Student: The target is the MTTase N-terminal domain of ribosomal protein uS12 methylthiotransferase RimO from Syntrophobacter fumaroxidans.

Target sequence: KSAALVSLGCAKNLVDSESMVSQLIELGYEMTPEVSQAALILVNTCGFLESAVRESIDTVLQLAGYKASGSCEKLVVAGCMVQRYGKKLLGLLPEVDLFLGTSHCHALKSFIRDHEA

Starting antibody Fv, with heavy (HC) and light (LC) chains each numbered sequentially: VH: EVQLVESGGGLVQPGRSLRLSCTASGFTFRAYRMDWVRQAPGKGLEWVAEIQNKKLSYHTEYAESVKGRFTISRDDSKSIVYLQMNSLRTEDTALYYCTRYPHPPSSNIPPGDGGVWGKGTTVTVSS VL: DIQMTQSPSSVSASVGDRVTITCRASQSIGDNLNWYQQKPGKAPKLLIYKASSLQSGVPSRFSGSGSGTDFTLTISSLQPEDFASYFCQQDDGYGSTFGGGTKVEME

Computed backbone of the complex, before any changes:
């Protein structure tokens, strides 16, 4: 099983990305740069500026296409946009299986394990 | 029948702790955000805390008046939501309702049941 | 923290009167506002969601309007069963806040 990280626009969330990638590897995922082949796509978002939020939403919607036509089984959106916008994202991004704000990024492994059960 | 039953209220001294439970039945508990709302005798409603479903990472939020003292949690396997109340104060005296928040506005489907409220459990904090 | 200022705190009215209750938010909340009715000894009941959408089973004499910061609940012709307390609730972003409530009582 493979996973891809899409890291959007913000060097400040590198530590969170590294933590989440480490958790996916611990769960048995093999990381791939090819989002079209990944069973899990993790998007780590930025939310500092309105333009960054629009870019993040657009990117997630494009990646959601892989759930319909590709091998993607899970789409996970994490980071600053999630921390800032929370429950409002449910209506904007219905294809997303799991939202993780910055306060929850270290618990990714726990949520993925429970989701598969 | 959709039902929420609160328990665990009682009379306690200031500074003590109390844990409220809310047992849910008749619906798919794991799919819903759950809230605690309190009402002091003869007063209005005060939102206390919320806990999101798994899709939103069980994210929690608290009213400023209880932040740092109260903790909301849930057990989806048992269909129970909890409120751990530490360092209780006399101003925490109230009837505590457990509520299933109405269906998220993110869908075109209106709230089918208008939300669900329990009967509440009374917490009295008095010396 | 979003403050909700609800007015009036009480109103005396007769059956058949038009009753208007307002809520003002301390910042824009879009249309993320609910209205509830509460009778003595009972849990609140949802009347209006998303500022203006009537909950199923609620009589059409209830209506909600507004967006942003200013919201109104209107009872077009008060009925005996409408004597109760009414509360607005904002649910925009993180956390939630109720208004202080309005008691509608018989004149």
């Amino acid at each position: 099983k493979s996973a891809a990280l899409v890291s959007l626009g913000c060097a400040k969330n590198l530590v969170d990305s590294e933590s989440m990638v480490s958790q996916l590897i611990e769960l048995g995922y093999e990381m791939t740069p090819e989002v079209s082949q990944a069973a899990l796509i993790l998007v780590n978002t930025c939310g500092f500026l309105e333009s960054a939020v629009r870019e993040s939403i657009d990117t997630v919607l494009q990646l959601a296409g892989y759930k319909a036509s590709g091998s993607c089984e899970k789409l996970v959106v994490a980071g600053c946009m999630v921390q800032r916008y929370g429950k409002k994202l449910l209506g904007l991004l219905p294809e997303v299986d799991l939202f993780l704000g910055t306060s929850h990024c270290h618990a990714l492994k726990s949520f993925i394990r429970d989701h598969e059960a | 029948e959709v039902q929420l039953v609160e328990s665990g209220g009682g009379l306690v001294q200031p500074g003590r702790s109390l844990r409220l439970s809310c047992t849910a039945s008749g619906f798919t508990f794991r799919a819903y955000r759950m809230d605690w709302v309190r009402q002091a005798p003869g007063k209005g409603l005060e939102w206390v805390a919320e806990i999101q479903n798994k899709k939103l990472s069980y994210h929690t939020e608290y009213a400023e008046s209880v932040k740092g003292r109260f903790t909301i949690s849930r057990d989806d396997s048992k269909s129970i939501v909890y409120l751990q109340m530490n360092s209780l104060r006399t101003e925490d005296t109230a009837l505590y309702y457990c509520t299933r928040y109405p269906h998220p506005p993110s869908s075109n489907i209106p709230p089918g049941d208008g939300g669900v409220w329990g009967k509440g459990t009374t917490v009295t904090v008095s010396s | 923290d979003i403050q909700m200022t609800q007015s009036p705190s009480s109103v005396s009215a007769s059956v058949g009167d038009r009753v208007t209750i307002t809520c003002r938010a301390s910042q824009s909340i879009g249309d993320n506002l609910n209205w509830y009715q509460q009778k003595p000894g009972k849990a609140p009941k949802l009347l209006i969601y998303k500022a203006s959408s009537l909950q199923s089973g609620v009589p059409s004499r209830f209506s909600g309007s507004g967006s942003g910061t200013d919201f109104t609940l209107t009872i077009s012709s008060l009925q005996p069963e409408d004597f109760a307390s009414y509360f607005c609730q904002q649910d925009d972003g993180y956390g939630s806040t109720f208004g202080g409530g309005t008691k509608v009582e018989m004149e």

All structures and outcomes here are computed predictions, not assay results.

For the first step, is the HC L56→W variant expected to keep, gain or lose binding?

Tutor: It is likely to lose binding. HC L56 nestles against target K87, L90 and F99, whereas the tryptophan variant has no reliable pose. The larger ring may not fit there.

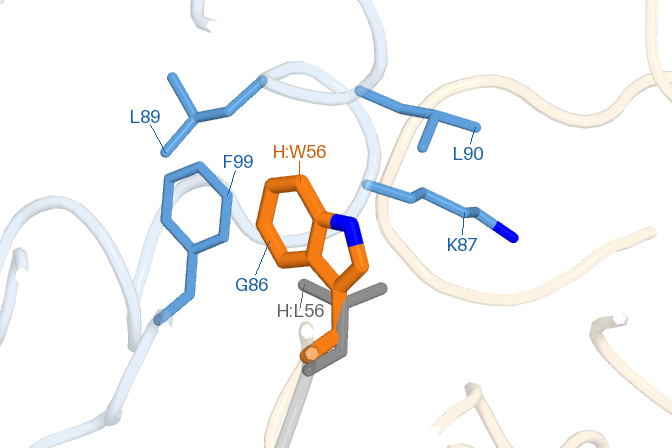
HC L56→W near target K87, L90 and F99, with the old side chain gray, the new one orange and target residues blue. Only one of the repeated predictions is pictured each time, with dashes for its possible hydrogen bonds; a bond that most other predictions lack is treated as absent in the text.

Student: Is it true that HC S107→P would leave binding unaffected?

Tutor: No, predicted binding rises. The serine has no consistent contact, while proline rests against target P94 and may also stiffen CDR-H3. This variant becomes the reference, the best design so far, on which further mutations are made.

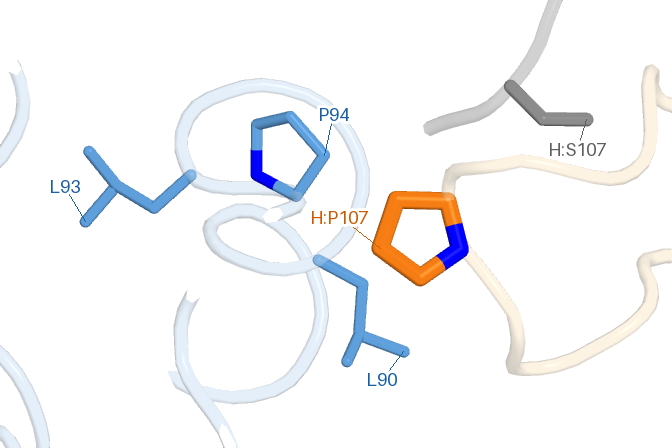
HC S107→P beside target L90, L93 and P94, with the old binder overlaid on the new pose.

Student: Would you expect HC L56→E with HC H59→Q to destabilise the complex?

Tutor: Yes, it is likely to be greatly destabilised. In the reference, HC L56 meets target L90 and F99, and HC H59 hydrogen-bonds to target H104. The variant cannot be placed with confidence. A charge on that hydrophobic patch is plausibly costly, but either mutation could contribute.

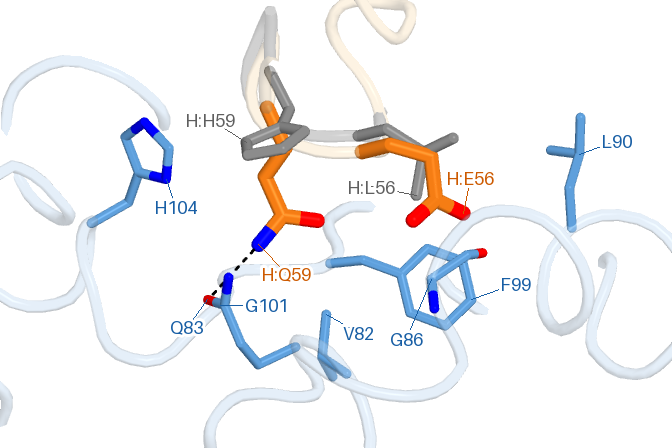
HC L56→E and HC H59→Q with target L90, F99 and H104.

Student: Does LC G93→S with LC G95→P enhance binding?

Tutor: No, it reduces predicted binding. The LC G93 backbone hydrogen-bonds to target K87, which LC G95 only grazes. The glycines may permit a shape CDR-L3 needs, though the variant's pose is too uncertain to tell.

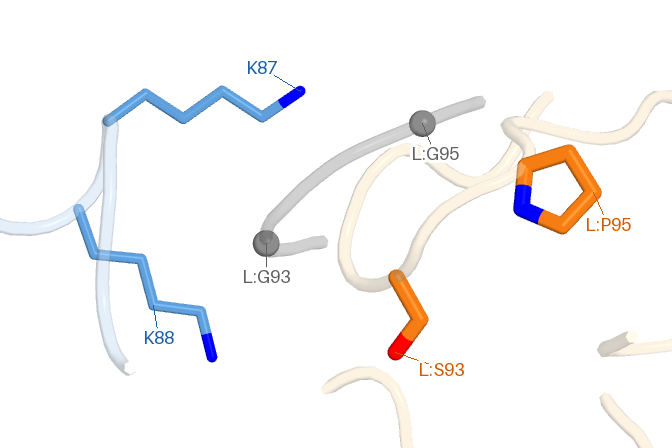
LC G93→S and LC G95→P overlaid on the earlier pose, near target K87 and K88.

Student: Describe the change in predicted affinity from HC S57→D.

Tutor: Predicted affinity falls sharply. The serine hydrogen-bonds to the backbone of target F99 and lies against target H104 and F111. No trustworthy pose emerges for aspartate, which is larger, charged and probably unable to replace the hydroxyl's bond.

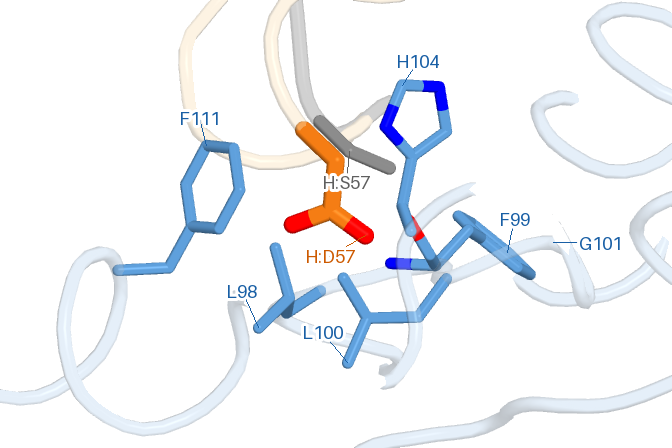
HC S57→D overlaid on the earlier pose, among target F99, H104 and F111.

Student: Would HC E50→Q with LC N32→Y be considered affinity-maturing?

Tutor: No, it severely erodes predicted affinity. HC E50 forms a salt bridge with target K87, while LC N32 has no regular partner. Removing the charge or adding a bulky ring could each hurt, and the variant's contacts remain unresolved.

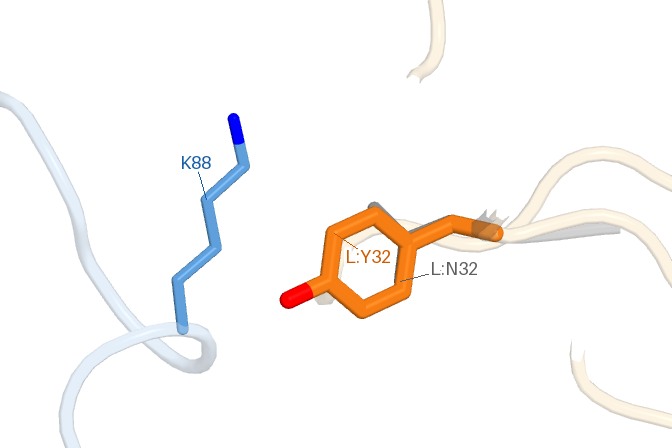
LC N32→Y overlaid on the earlier pose, near target K88.

Student: Should LC D92→N with LC G95→L keep, gain or lose binding?

Tutor: It is likely to lose a great deal. LC D92 pairs with target K88, and LC G95 brushes target K87. The variant has no dependable pose, so the effect of the lost charge cannot be separated from possible crowding by leucine.

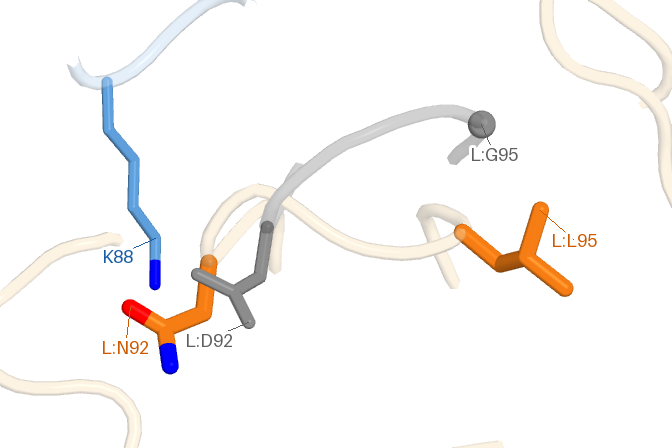
LC D92→N and LC G95→L with target K88.

Student: Is it true that HC K54→Y would make no difference to binding?

Tutor: No, binding is expected to drop. The lysine lies against target F111, D114 and H115, and tyrosine retains only H115. HC S57 gains contacts with target L100 and H104, apparently too little to compensate.

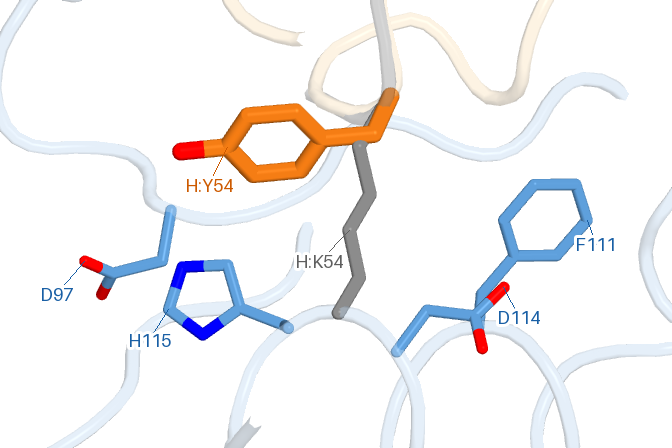
HC K54→Y beside target F111, D114 and H115.

Student: Would you expect HC R33→Q with HC Y101→D to destabilise the complex?

Tutor: No, it is likely to be strongly stabilised. HC R33 holds a positive charge near target K87, and glutamine replaces that with a hydrogen bond. At HC 101, where tyrosine has no lasting contact, aspartate forms a salt bridge to the same lysine.

Target K87 loses its bridges to HC E50 and LC D91, but relief from repulsion and the new partners seem to outweigh this. Neither mutation can be credited alone, and both enter the reference.

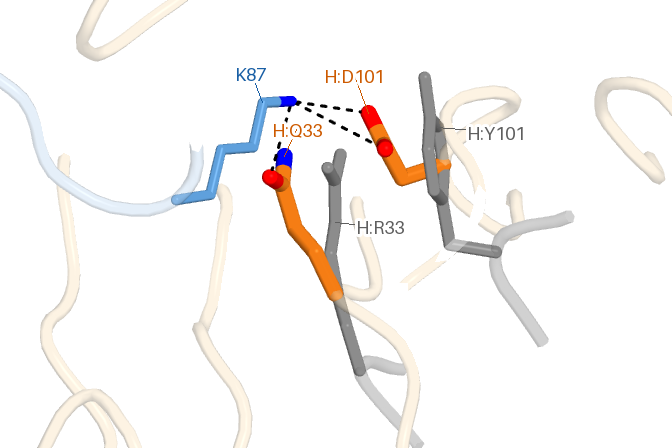
HC R33→Q and HC Y101→D around target K87.

Student: Does HC D101→W with LC Y94→F enhance binding?

Tutor: No, modelled binding is much reduced. Tryptophan touches target K87 but cannot form the salt bridge. Phenylalanine stays against target G86 but, lacking tyrosine's hydroxyl, loses the hydrogen bonds to the backbone of target V82 and Q83. Both polar losses may matter.

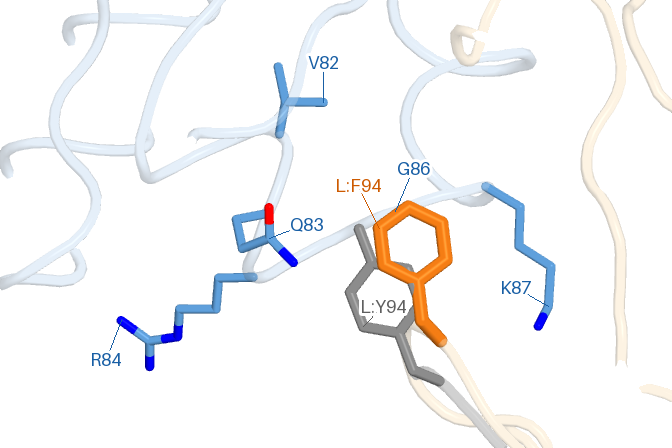
LC Y94→F beside target V82, Q83 and G86.

Student: How does predicted affinity change with HC P107→L and LC D92→H?

Tutor: Predicted affinity falls. In this reference the proline only skims target L90 and G91, and leucine settles against G91. Histidine gives up the salt bridge to target K88, although HC H103 and LC N32 now contact that lysine. Losing proline's rigidity may contribute, but the contacts do not single out a cause.

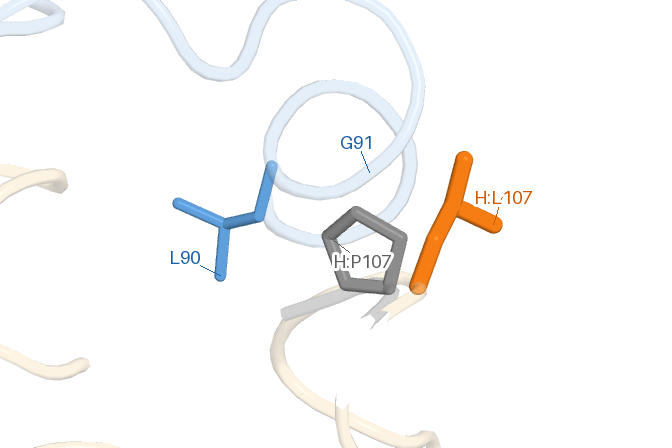
HC P107→L near target L90 and G91.

Student: Would LC D92→Y count as affinity-maturing?

Tutor: No, predicted affinity stays about flat, and the reference is unchanged. Tyrosine loses the bridge to target K88 and scarcely reaches target R84. HC D101 and HC H103 gain contacts with target K87, and HC H103 also with K88, perhaps compensating. The LC D92 bridge therefore looks dispensable in this background.

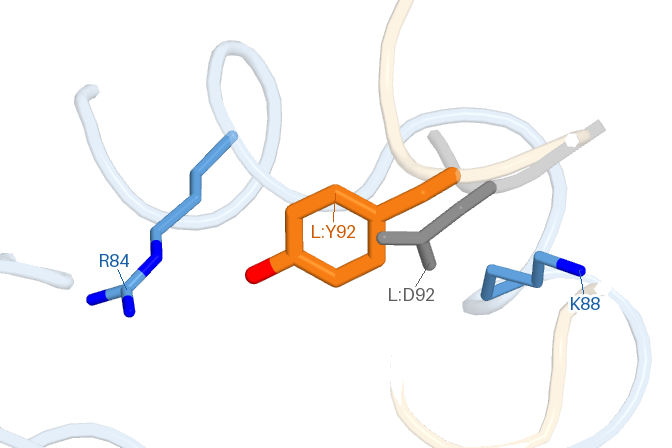
LC D92→Y with target R84 and K88.

Student: Is HC S57→D with HC D101→L expected to keep, gain or lose binding?

Tutor: It is likely to lose binding. The new aspartate contacts target L100 and hydrogen-bonds to target H104, but the serine's bond to the F99 backbone disappears. Both HC 57 and HC Y58 lose touch with target F111, and the leucine forfeits the salt bridge to target K87. Either site could account for the decline.

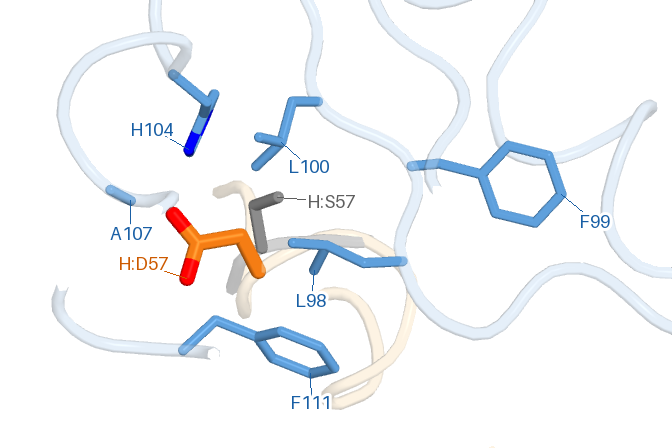
HC S57→D among target F99, L100, H104 and F111.

Student: Is it true that LC N32→D with LC Y94→N would leave binding unaffected?

Tutor: No, computed binding rises, and both mutations join the reference. LC 32 goes from a glancing contact to a salt bridge with target K88, taking over from LC D92. LC 94 trades its contacts with target V82, Q83 and G86 for a hydrogen bond to the backbone of target R84.

Target K87 also regains its bridge to LC D91 and adds contacts with HC D101 and HC H103. Better pairing of the two lysines may explain the gain, which belongs to the mutations jointly.

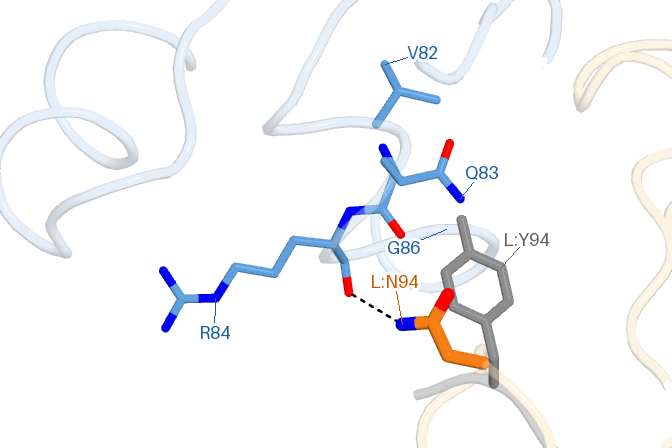
LC Y94→N beside target V82, Q83, R84 and G86.

Student: Would you expect HC K55→Y with HC L56→T to destabilise the complex?

Tutor: Yes, it is likely to be badly destabilised. HC K55 lies along target L90 and D97 and hydrogen-bonds to the backbone of P94 and V96, while HC L56 covers the adjoining hydrophobic patch. The variant has no convincing pose. Tyrosine probably cannot reproduce the lysine's bonds, and threonine offers less nonpolar surface.

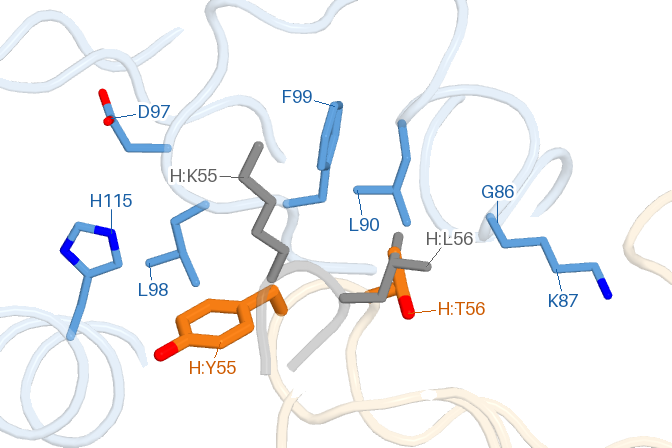
HC K55→Y and HC L56→T near target K87, L90, D97 and F99.

Student: Which design ranks highest overall?

Tutor: The one carrying HC R33→Q, HC Y101→D, HC S107→P, LC N32→D and LC Y94→N. Its predicted binding is far better than the starting design's, and its interface is modelled with confidence.

Its sequence is: VH: EVQLVESGGGLVQPGRSLRLSCTASGFTFRAYQMDWVRQAPGKGLEWVAEIQNKKLSYHTEYAESVKGRFTISRDDSKSIVYLQMNSLRTEDTALYYCTRDPHPPSPNIPPGDGGVWGKGTTVTVSS VL: DIQMTQSPSSVSASVGDRVTITCRASQSIGDDLNWYQQKPGKAPKLLIYKASSLQSGVPSRFSGSGSGTDFTLTISSLQPEDFASYFCQQDDGNGSTFGGGTKVEME

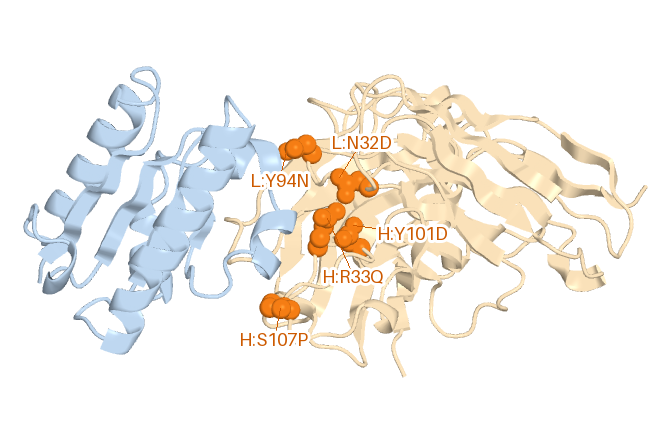
The whole final complex, with the target pale blue, the binder pale orange and side chains that differ from the start as orange spheres.

Student: What does this target want from a binder?

Tutor: The predictions favor acidic and polar partners for its lysines: HC Q33, HC D101, HC H103 and LC D91 around target K87, and LC D32 at target K88. In CDR-H2, they favor lysine at HC 55 reaching the target backbone, a medium-sized hydrophobic residue at HC 56 against target L90 and F99, and a small hydroxyl at HC 57. HC Y58 and HC H59 add contacts with target F111 and H104. Proline suits HC 107, and both tyrosine and asparagine at LC 94 can hydrogen-bond to the target backbone.

The predictions disfavor tyrosine at HC 54, tryptophan at HC 56 and aspartate at HC 57. More tentatively, because the evidence comes from paired mutations, they argue against placing positive charge beside target K87, putting a hydrophobic residue at HC 101, or replacing the CDR-L3 glycines.